Nanobody mutations against a PadR family protein

The target is Transcription regulator PadR N-terminal domain-containing protein: MPETIEIQLKKGVLALCVLALLSHADSYAYEIASRLTRDIDMGEGTIYPLMRRMQSDGLVETYLVESQSGPPRKYYRLTAAGRESLAQQKAEWTAFATAVNNIVGAAA

The starting nanobody, numbered sequentially along its chain, is: EVQLVESGGGLVQPGGSLRLSCAASGFTISSYLMSWVRQAPGKGLEWIGRIDSKGKTKYNPSLKSLVTISRDNSKNTLYLQMNSLRAEDTATYYCAKTFDSEDEDPDLYDYAYWGQGTTVTVSS

A model of the two together, with the target as the first chain:
């Protein structure tokens, strides 16, 4: 079954959303997945492959944090390239969304 | 609230057997990929194996003949049966809810949730 338009839109901005969340605080993948599930109804299974790709692309990096009651947890943080990518993707999204809203708002 | 509580650890003699339990609440274990991992003193995490939503298991090749993962869906509980225990099996054992992704080798430090662990000591 083909993906709905809503799902296609979510996937197009998912990396931007991850970058934005990490710009406010370092976080672990499950916390990011939980936030995105709550706010834009995106499934957990999508986040892990994306985080691995963003790390491979040099946009995020990881470190381990010891836990008092469990195994160490991997945290993600933005690299300099990640912060630059956030700024660019945010600008591109804003321009695209404005253009689309102008066209849609002119519909009869 | 998601919670995982491991139990069944303790002192056991070399060659012995032990079954660990992981009681889950706040989610249904049969809907997710569930893993067992362990951490020996002074060592990193070692993956033991996993069971997926269809009940299919996969094990660390070095441990495959010694361990069996199972679950009881009516009790929402995951099990790890360990046999022929050796001193090197002394560790804290954790169960974990992991991401259900197409990758078969998940990063051990990227677990969604895990419990406090249960300690197994193998000593004569």
């Amino acid at each position: 079954m083909p993906e709905t338009i809503e799902i296609q839109l979510k996937k197009g901005v998912l990396a931007l959303c991850v970058l934005a969340l990490l710009s406010h605080a370092d976080s672990y993948a499950y916390e990011i997945a939980s936030r995105l599930t709550r706010d834009i109804d995106m499934g957990e299974g999508t986040i892990y492959p994306l985080m691995r790709r963003m790390q491979s692309d040099g946009l995020v990096e990881t470190y381990l944090v010891e836990s008092q009651s469990g195994p160490p947890r991997k945290y993600y943080r933005l690299t300099a390239a990640g912060r630059e990518s956030l700024a660019q993707q945010k600008a591109e999204w804003t321009a695209f969304a404005t253009a689309v809203n102008n066209i849609v708002g002119a519909a009869a | 609230e998601v919670q995982l509580v491991e139990s069944g650890g303790g002192l056991v003699q070399p060659g012995g057997s032990l079954r660990l339990s992981c009681a889950a609440s706040g989610f249904t274990i049969s809907s997710y990929l569930m893993s067992w991992v362990r951490q020996a003193p002074g060592k990193g995490l070692e993956w033991i194996g996993r069971i997926d939503s269809k009940g299919k298991t996969k094990y660390n090749p070095s441990l495959k003949s010694l361990v069996t993962i199972s679950r009881d869906n009516s009790k929402n509980t995951l099990y790890l049966q360990m046999n022929s225990l050796r001193a090197e099996d002394t560790a804290t054992y954790y169960c974990a809810k992991t991401f259900d992704s197409e990758d078969e080798d998940p990063d051990l430090y990227d677990y969604a949730y895990w419990g406090q662990g249960t300690t197994v000591t193998v000593s004569s």

All structures and binding effects described here are predicted by computation, and none is measured in the laboratory.

Variant 1. F99K, in the nanobody's CDR3, is predicted to be damaging relative to the starting design. Phe99 lies against target Ala29, Tyr30, Glu44 and Tyr48, whereas the lysine variant cannot be placed reliably on the target. A flexible, charged chain is probably a poor substitute for a ring in this partly aromatic site, even with Glu44 nearby.

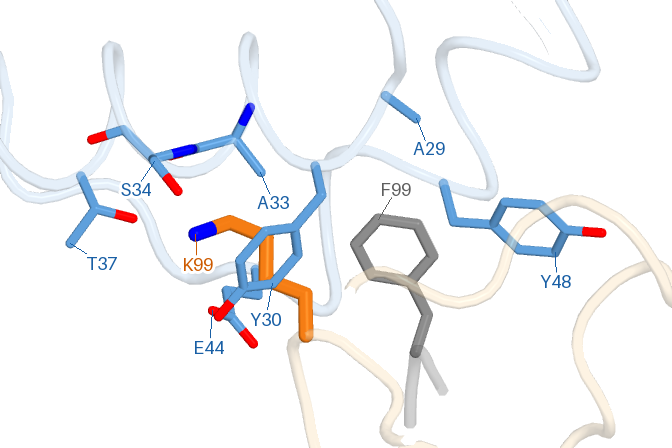
F99K is overlaid on the earlier design's pose near target Ala29, Tyr30, Glu44 and Tyr48, with the old side chain gray, the new one orange and target residues blue. Dashes in these pictures mark polar contacts in a single prediction; some don't hold up in repeat predictions, and the text doesn't count them.

Variant 2. With Y109F in CDR3, the nanobody ranks worse than the starting design. Tyr109 rests against target Leu64, Pro72 and Lys74, and its main chain hydrogen-bonds to that of Lys74. Phenylalanine lacks only the hydroxyl, yet the modelled binding mode becomes uncertain. No hydrogen bond from that hydroxyl to the target is seen, so the contacts do not explain the loss.

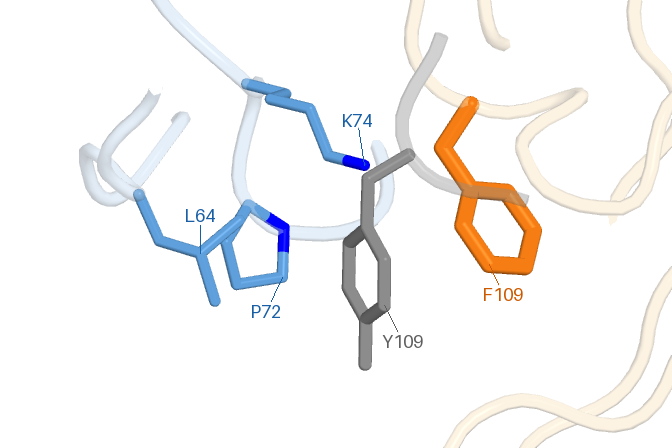
Y109F is shown with target Leu64, Pro72 and Lys74.

Variant 3. The CDR3 mutation D107W ranks worse, leaving the starting design as the current lead. Asp107 forms a salt bridge with target Lys74 and a backbone hydrogen bond to target Tyr48. The variant yields no dependable model of the complex. Tryptophan removes the negative charge and adds considerable bulk, and either change could disturb this polar junction.

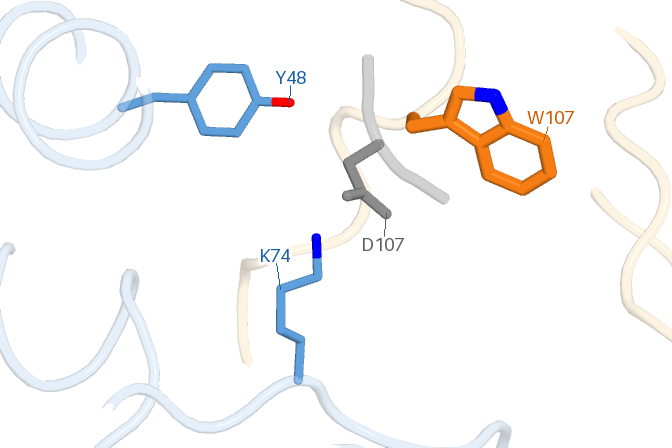
D107W is shown with target Tyr48 and Lys74.

Variant 4. T98G, in CDR3, is predicted to be advantageous and enters the current lead. Neither threonine nor glycine makes a persistent target contact here. Elsewhere, nanobody Phe99 gains contact with target Ile47 and Asp110 gains a backbone hydrogen bond to target Tyr48, while Tyr109 loses its packing against target Lys74. The benefit appears indirect, perhaps because glycine allows backbone angles that let the loop settle differently.

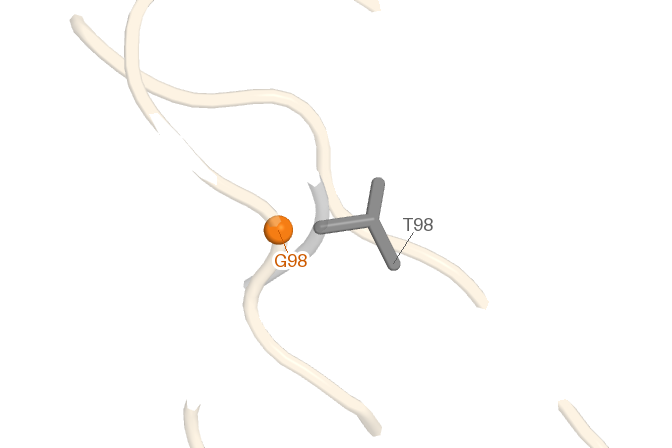
T98G is shown, with no target residue close enough to draw.

Variant 5. Combining Y32R in CDR1 with F99L, D100I and A112G in CDR3 is predicted to be severely damaging. In the current lead, Tyr32 grazes target Glu44, and Asp100 places a like charge near it. Phe99 meets target Tyr30, Glu44, Ile47 and Tyr48, while Ala112 touches target Tyr30 and makes a backbone hydrogen bond to Arg73. The variant's placement is unresolved. Lost packing may outweigh any relief of charge repulsion, but no single mutation can be blamed.

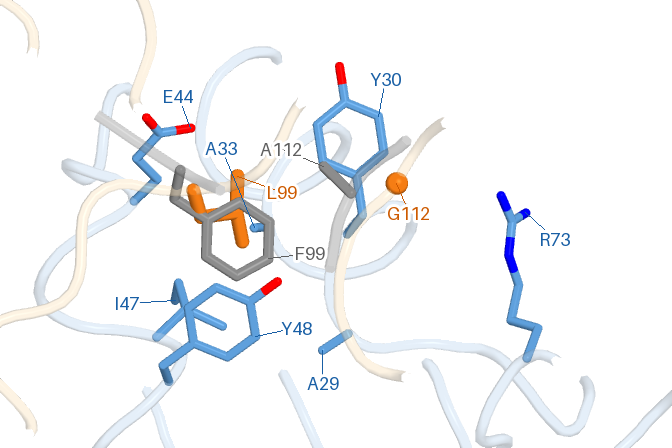
F99L and A112G are shown with target residues including Tyr30, Glu44, Tyr48 and Arg73.

Variant 6. F99M, P106G and Y113R, all in CDR3, together rank worse than the current lead. Each removes a ring from beside a target tyrosine: Pro106 contacts Tyr48, Tyr113 contacts Tyr30, and Phe99 contacts both. The new contacts cannot be assigned with confidence. More flexible replacements plausibly cover these aromatic surfaces less well, although their separate effects are unknown.

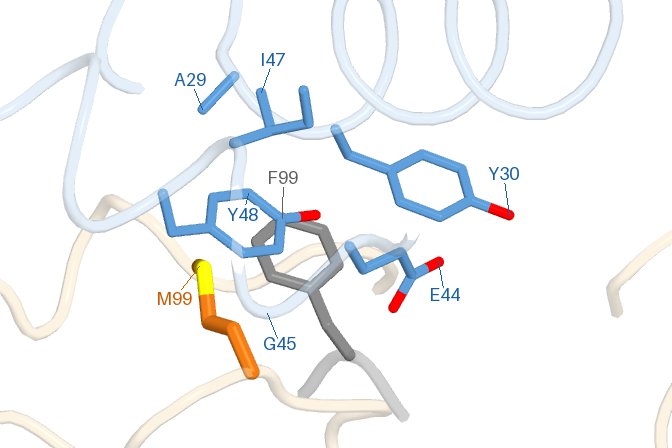
F99M is shown with target residues including Tyr30, Glu44, Ile47 and Tyr48.

Variant 7. The CDR3 set F99L, E102D and P106N is predicted to be damaging. Glu102 has no lasting target partner in the current lead, whereas Phe99 and Pro106 both lean on target Tyr48. No reliable arrangement emerges for the variant. Poorer nonpolar contact with Tyr48 is one possible cause, and a change in loop shape is another.

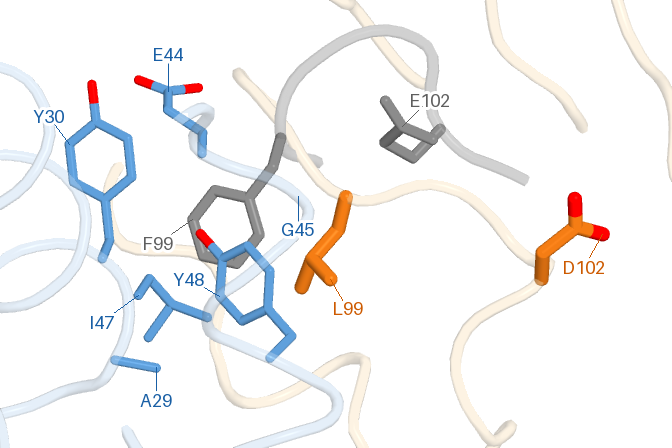
F99L and E102D are shown with target residues including Tyr30, Glu44, Ile47 and Tyr48.

Variant 8. A112W, in CDR3, ranks worse than the current lead. The small Ala112 sits against target Tyr30 and makes a backbone hydrogen bond to target Arg73. With tryptophan, the position of the nanobody becomes doubtful. The large indole may be difficult to accommodate in the loop as it is arranged in this particular sequence.

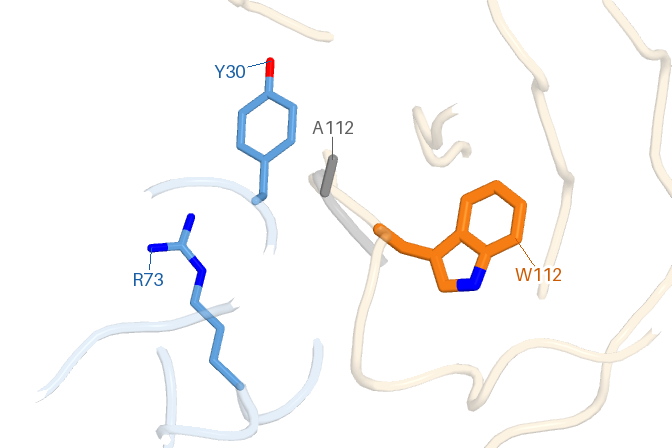
A112W is shown with target Tyr30 and Arg73.

Variant 9. L33Y, in CDR1, ranks better and joins T98G in the current lead. Position 33 has no stable target contact before or after the mutation. In CDR3, however, Glu102 now reaches target Tyr48, and Asp103 gains contact with target Thr46 and a main-chain hydrogen bond with Gly45. Nanobody Asp110 loses its backbone bond to Tyr48. The new tyrosine may therefore act by influencing the shape of CDR3.

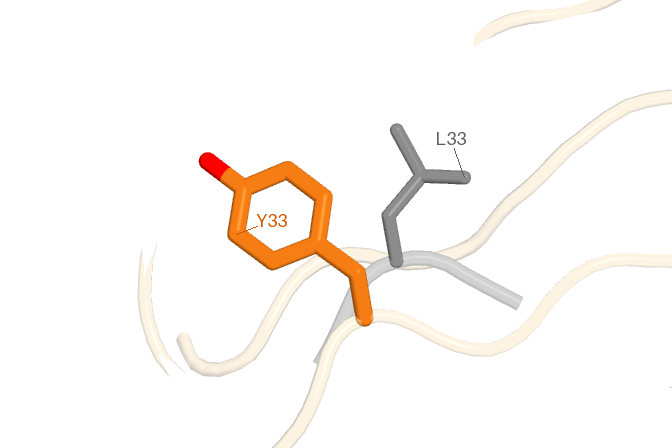
L33Y is shown, with no target residue near enough to include.

Variant 10. Together, the CDR3 mutations P106I, Y111F and A112W are predicted to be advantageous, and all are carried forward. Trp112 lies against target Tyr28, Arg73 and Tyr75, where alanine meets Tyr28 and Tyr30, and the backbone bond to Arg73 persists. Ile106 exchanges proline's contact with target Tyr48 for a glancing one with Arg52, and position 111 still only brushes Arg73. Nanobody Asp110 gains a salt bridge with target Lys74, and Trp114 gains contact with Arg73. Asp100 trades its repulsion with target Glu44 for a backbone hydrogen bond, while Phe99 parts from Glu44 and Glu102 from Tyr48. Since A112W alone ranks worse in variant 8, its effect seems to depend on the accompanying mutations or on Tyr33.

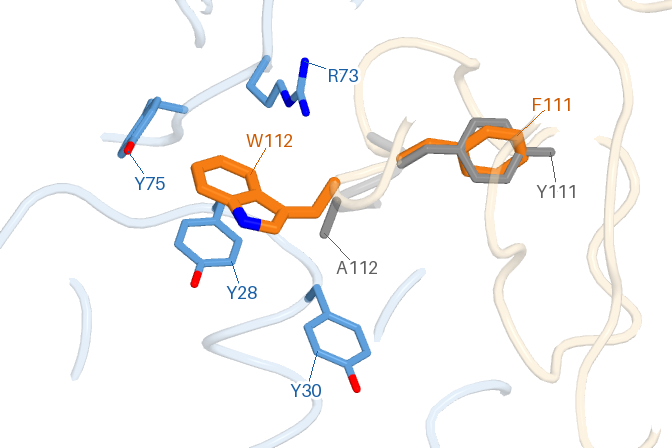
A112W and Y111F are shown with target Tyr28, Tyr30, Arg73 and Tyr75.

Variant 11. Introducing D100T, S101T and Y109R into CDR3 is predicted to be damaging. Thr100 keeps the backbone bond to target Glu44 and adds a further hydrogen bond, nanobody Phe99 regains Glu44, and position 101 remains in marginal contact with target Gly45. Arg109 touches target Leu64 and Lys74 but lacks tyrosine's contact with Pro72 and its main-chain bond with Lys74. These losses, with a positive charge placed beside a lysine, may outweigh the gains.

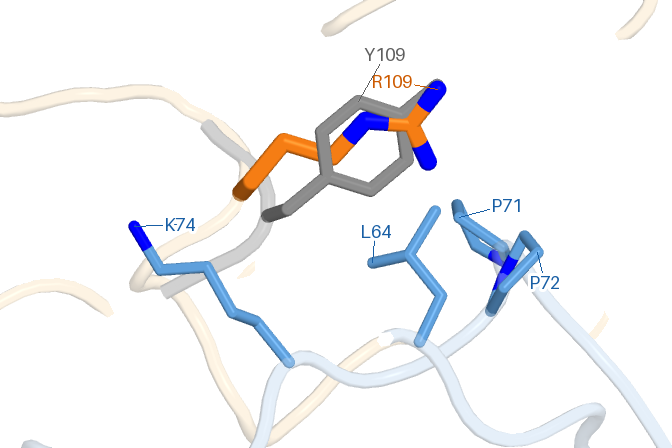
Y109R is shown with target Leu64, Pro71, Pro72 and Lys74.

Variant 12. The CDR3 combination Y109M, D110I and W112L ranks far worse. In the current lead, Asp110 contacts target Ala29, hydrogen-bonds to Tyr76 and pairs its charge with Lys74. On either side, Tyr109 covers target Leu64 and Pro72, and Trp112 covers target Tyr28, Arg73 and Tyr75. The variant has no trustworthy placement. Isoleucine cannot reproduce the carboxylate's polar interactions, and removing the flanking rings may add to the cost.

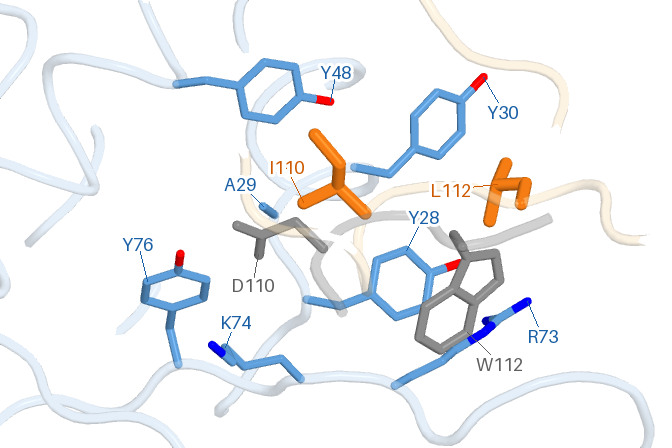
D110I and W112L are shown with target residues including Tyr28, Ala29, Arg73, Lys74 and Tyr76.

Variant 13. D110R alone is predicted to be severely damaging. It replaces the CDR3 carboxylate that engages target Lys74 and Tyr76 with a longer, positive side chain, and the complex can no longer be modelled with confidence. Repulsion from Lys74 and crowding near target Ala29 and Tyr76 are both plausible causes.

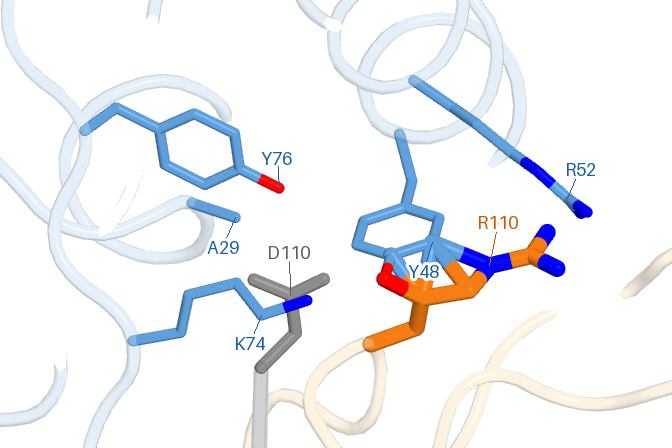
D110R is shown with target Ala29, Tyr48, Arg52, Lys74 and Tyr76.

Variant 14. With D107S in CDR3, the design ranks far worse than the current lead. Serine replaces the salt bridge to target Lys74 with a hydrogen bond, and it also contacts target Tyr48 and makes a backbone hydrogen bond to it. These interactions evidently do not compensate. Read alongside D107W, the result suggests that the negative charge matters, since small and large neutral residues both fare worse.

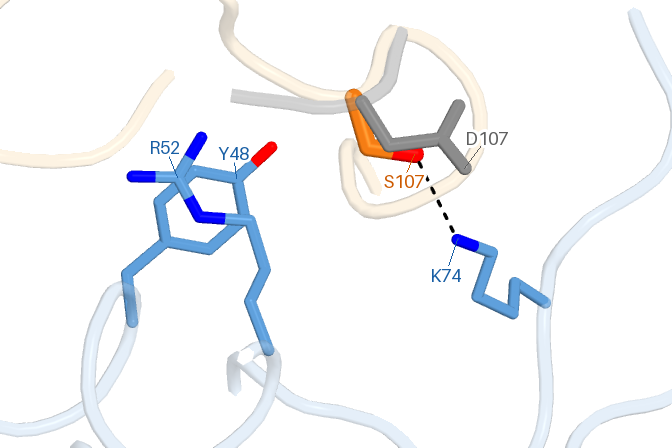
D107S is shown with target Tyr48, Arg52 and Lys74.

Variant 15. D103P, D105F, D107E and Y109R, all in CDR3, are jointly predicted to be highly damaging. Position 103 leaves target Pro49 and only skims Gly45, while Phe105 rests on target Arg52 in place of a backbone hydrogen bond. Glu107 preserves the salt bridge with target Lys74. Arg109 retains target Leu64 but loses Pro72 and the main-chain bond to Lys74. Nanobody Phe99 regains target Glu44, and Gly115 adds a main-chain bond with target Gly70. The losses at 109 echo variant 11, although the cause is not isolated.

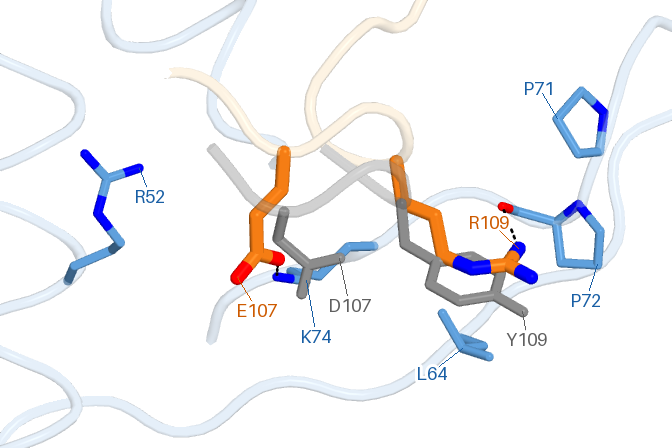
Y109R and D107E are shown with target Arg52, Leu64, Pro71, Pro72 and Lys74.

Variant 16. D52L and K54S in CDR2, with F99P and W112P in CDR3, rank better and pass into the current lead. Neither CDR2 position contacts the target consistently, before or after. Pro99 keeps target Tyr48 but releases Tyr30, while Pro112 takes up Tyr30 in place of Tyr28, Arg73 and Tyr75 and retains the backbone bond to Arg73. Nanobody Asp110 loses its salt bridge with target Lys74, and Trp114 its contact with Arg73. The contacts alone do not explain the gain. The prolines might stiffen the loop in a suitable shape, but their contribution cannot be separated from that of CDR2.

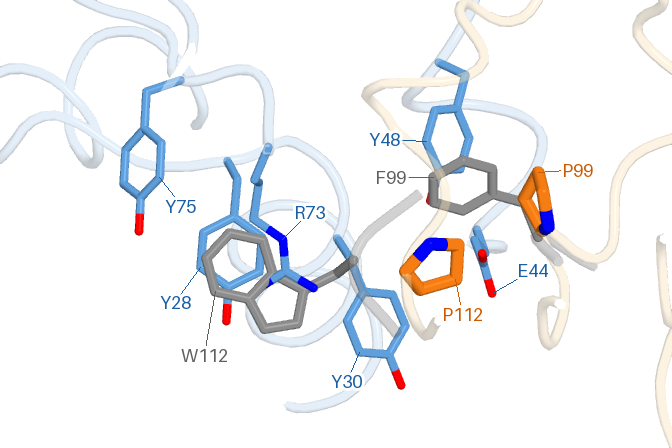
W112P and F99P are shown with target Tyr28, Tyr30, Glu44, Tyr48, Arg73 and Tyr75.

Variant 17. The CDR3 mutation D110E ranks far worse than the current lead. Glutamate keeps aspartate's contacts with target Tyr48 and Tyr76, including the hydrogen bond to Tyr76, and forms a salt bridge with Lys74. Nanobody Tyr113 also gains a hydrogen bond to target Tyr30. However, contact with target Ala29 disappears, as does the backbone bond between nanobody Asp105 and target Arg52. The extra methylene may displace the loop, although the contacts account poorly for so large a penalty.

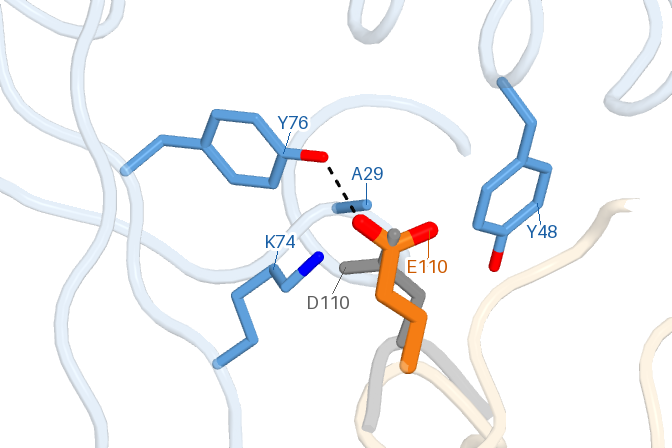
D110E is shown with target Ala29, Tyr48, Lys74 and Tyr76.

The best design overall is variant 16, which carries L33Y, D52L, K54S, T98G, F99P, P106I, Y111F and A112P relative to the start. It ranks far better than the starting nanobody, and its interface is predicted with moderate confidence.

Its sequence is: EVQLVESGGGLVQPGGSLRLSCAASGFTISSYYMSWVRQAPGKGLEWIGRILSSGKTKYNPSLKSLVTISRDNSKNTLYLQMNSLRAEDTATYYCAKGPDSEDEDIDLYDFPYWGQGTTVTVSS

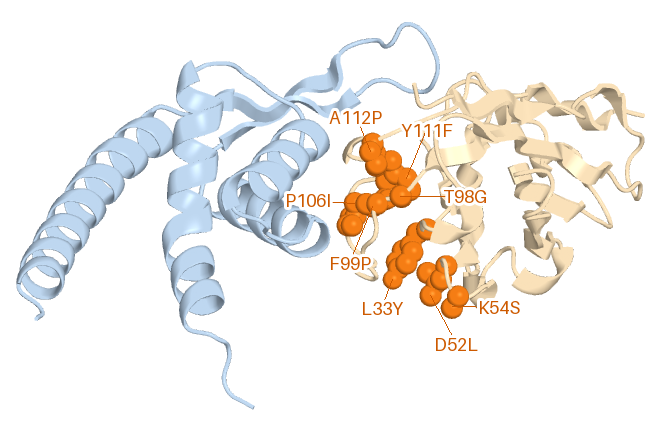
The whole final complex is shown with the target pale blue, the nanobody pale orange and side chains that differ from the start as orange spheres.

For this target, the predictions favor a binder whose CDR3 combines short acidic side chains with nonpolar packing. Nanobody Asp107 pairs with target Lys74, Asp103 pairs with target Arg52, and Asp105 makes a backbone hydrogen bond to that arginine. Asp110 fits against target Ala29, Tyr48 and Tyr76, where length appears to matter as well as charge. Tyrosine is favored at 109, covering target Leu64 and Pro72 while its main chain bonds to Lys74.

Target Tyr48 is met by nanobody Pro99 and Ile106, and target Tyr30 by Pro112 and Tyr113. The framework residues Leu45, Tyr94 and Trp114 surround target Pro71, although no variant tests them. Gly98 and Tyr33 are each favored without steady target contact, probably through loop shape, whereas the choices at 99, 106 and 112 are supported only in combination. The predictions disfavor neutral residues at 107, longer or positive residues at 110, lysine at 99 and the tested replacements of Tyr109. They also caution against assuming that a conservative mutation is tolerated, or that an added hydrogen bond or salt bridge makes a better design.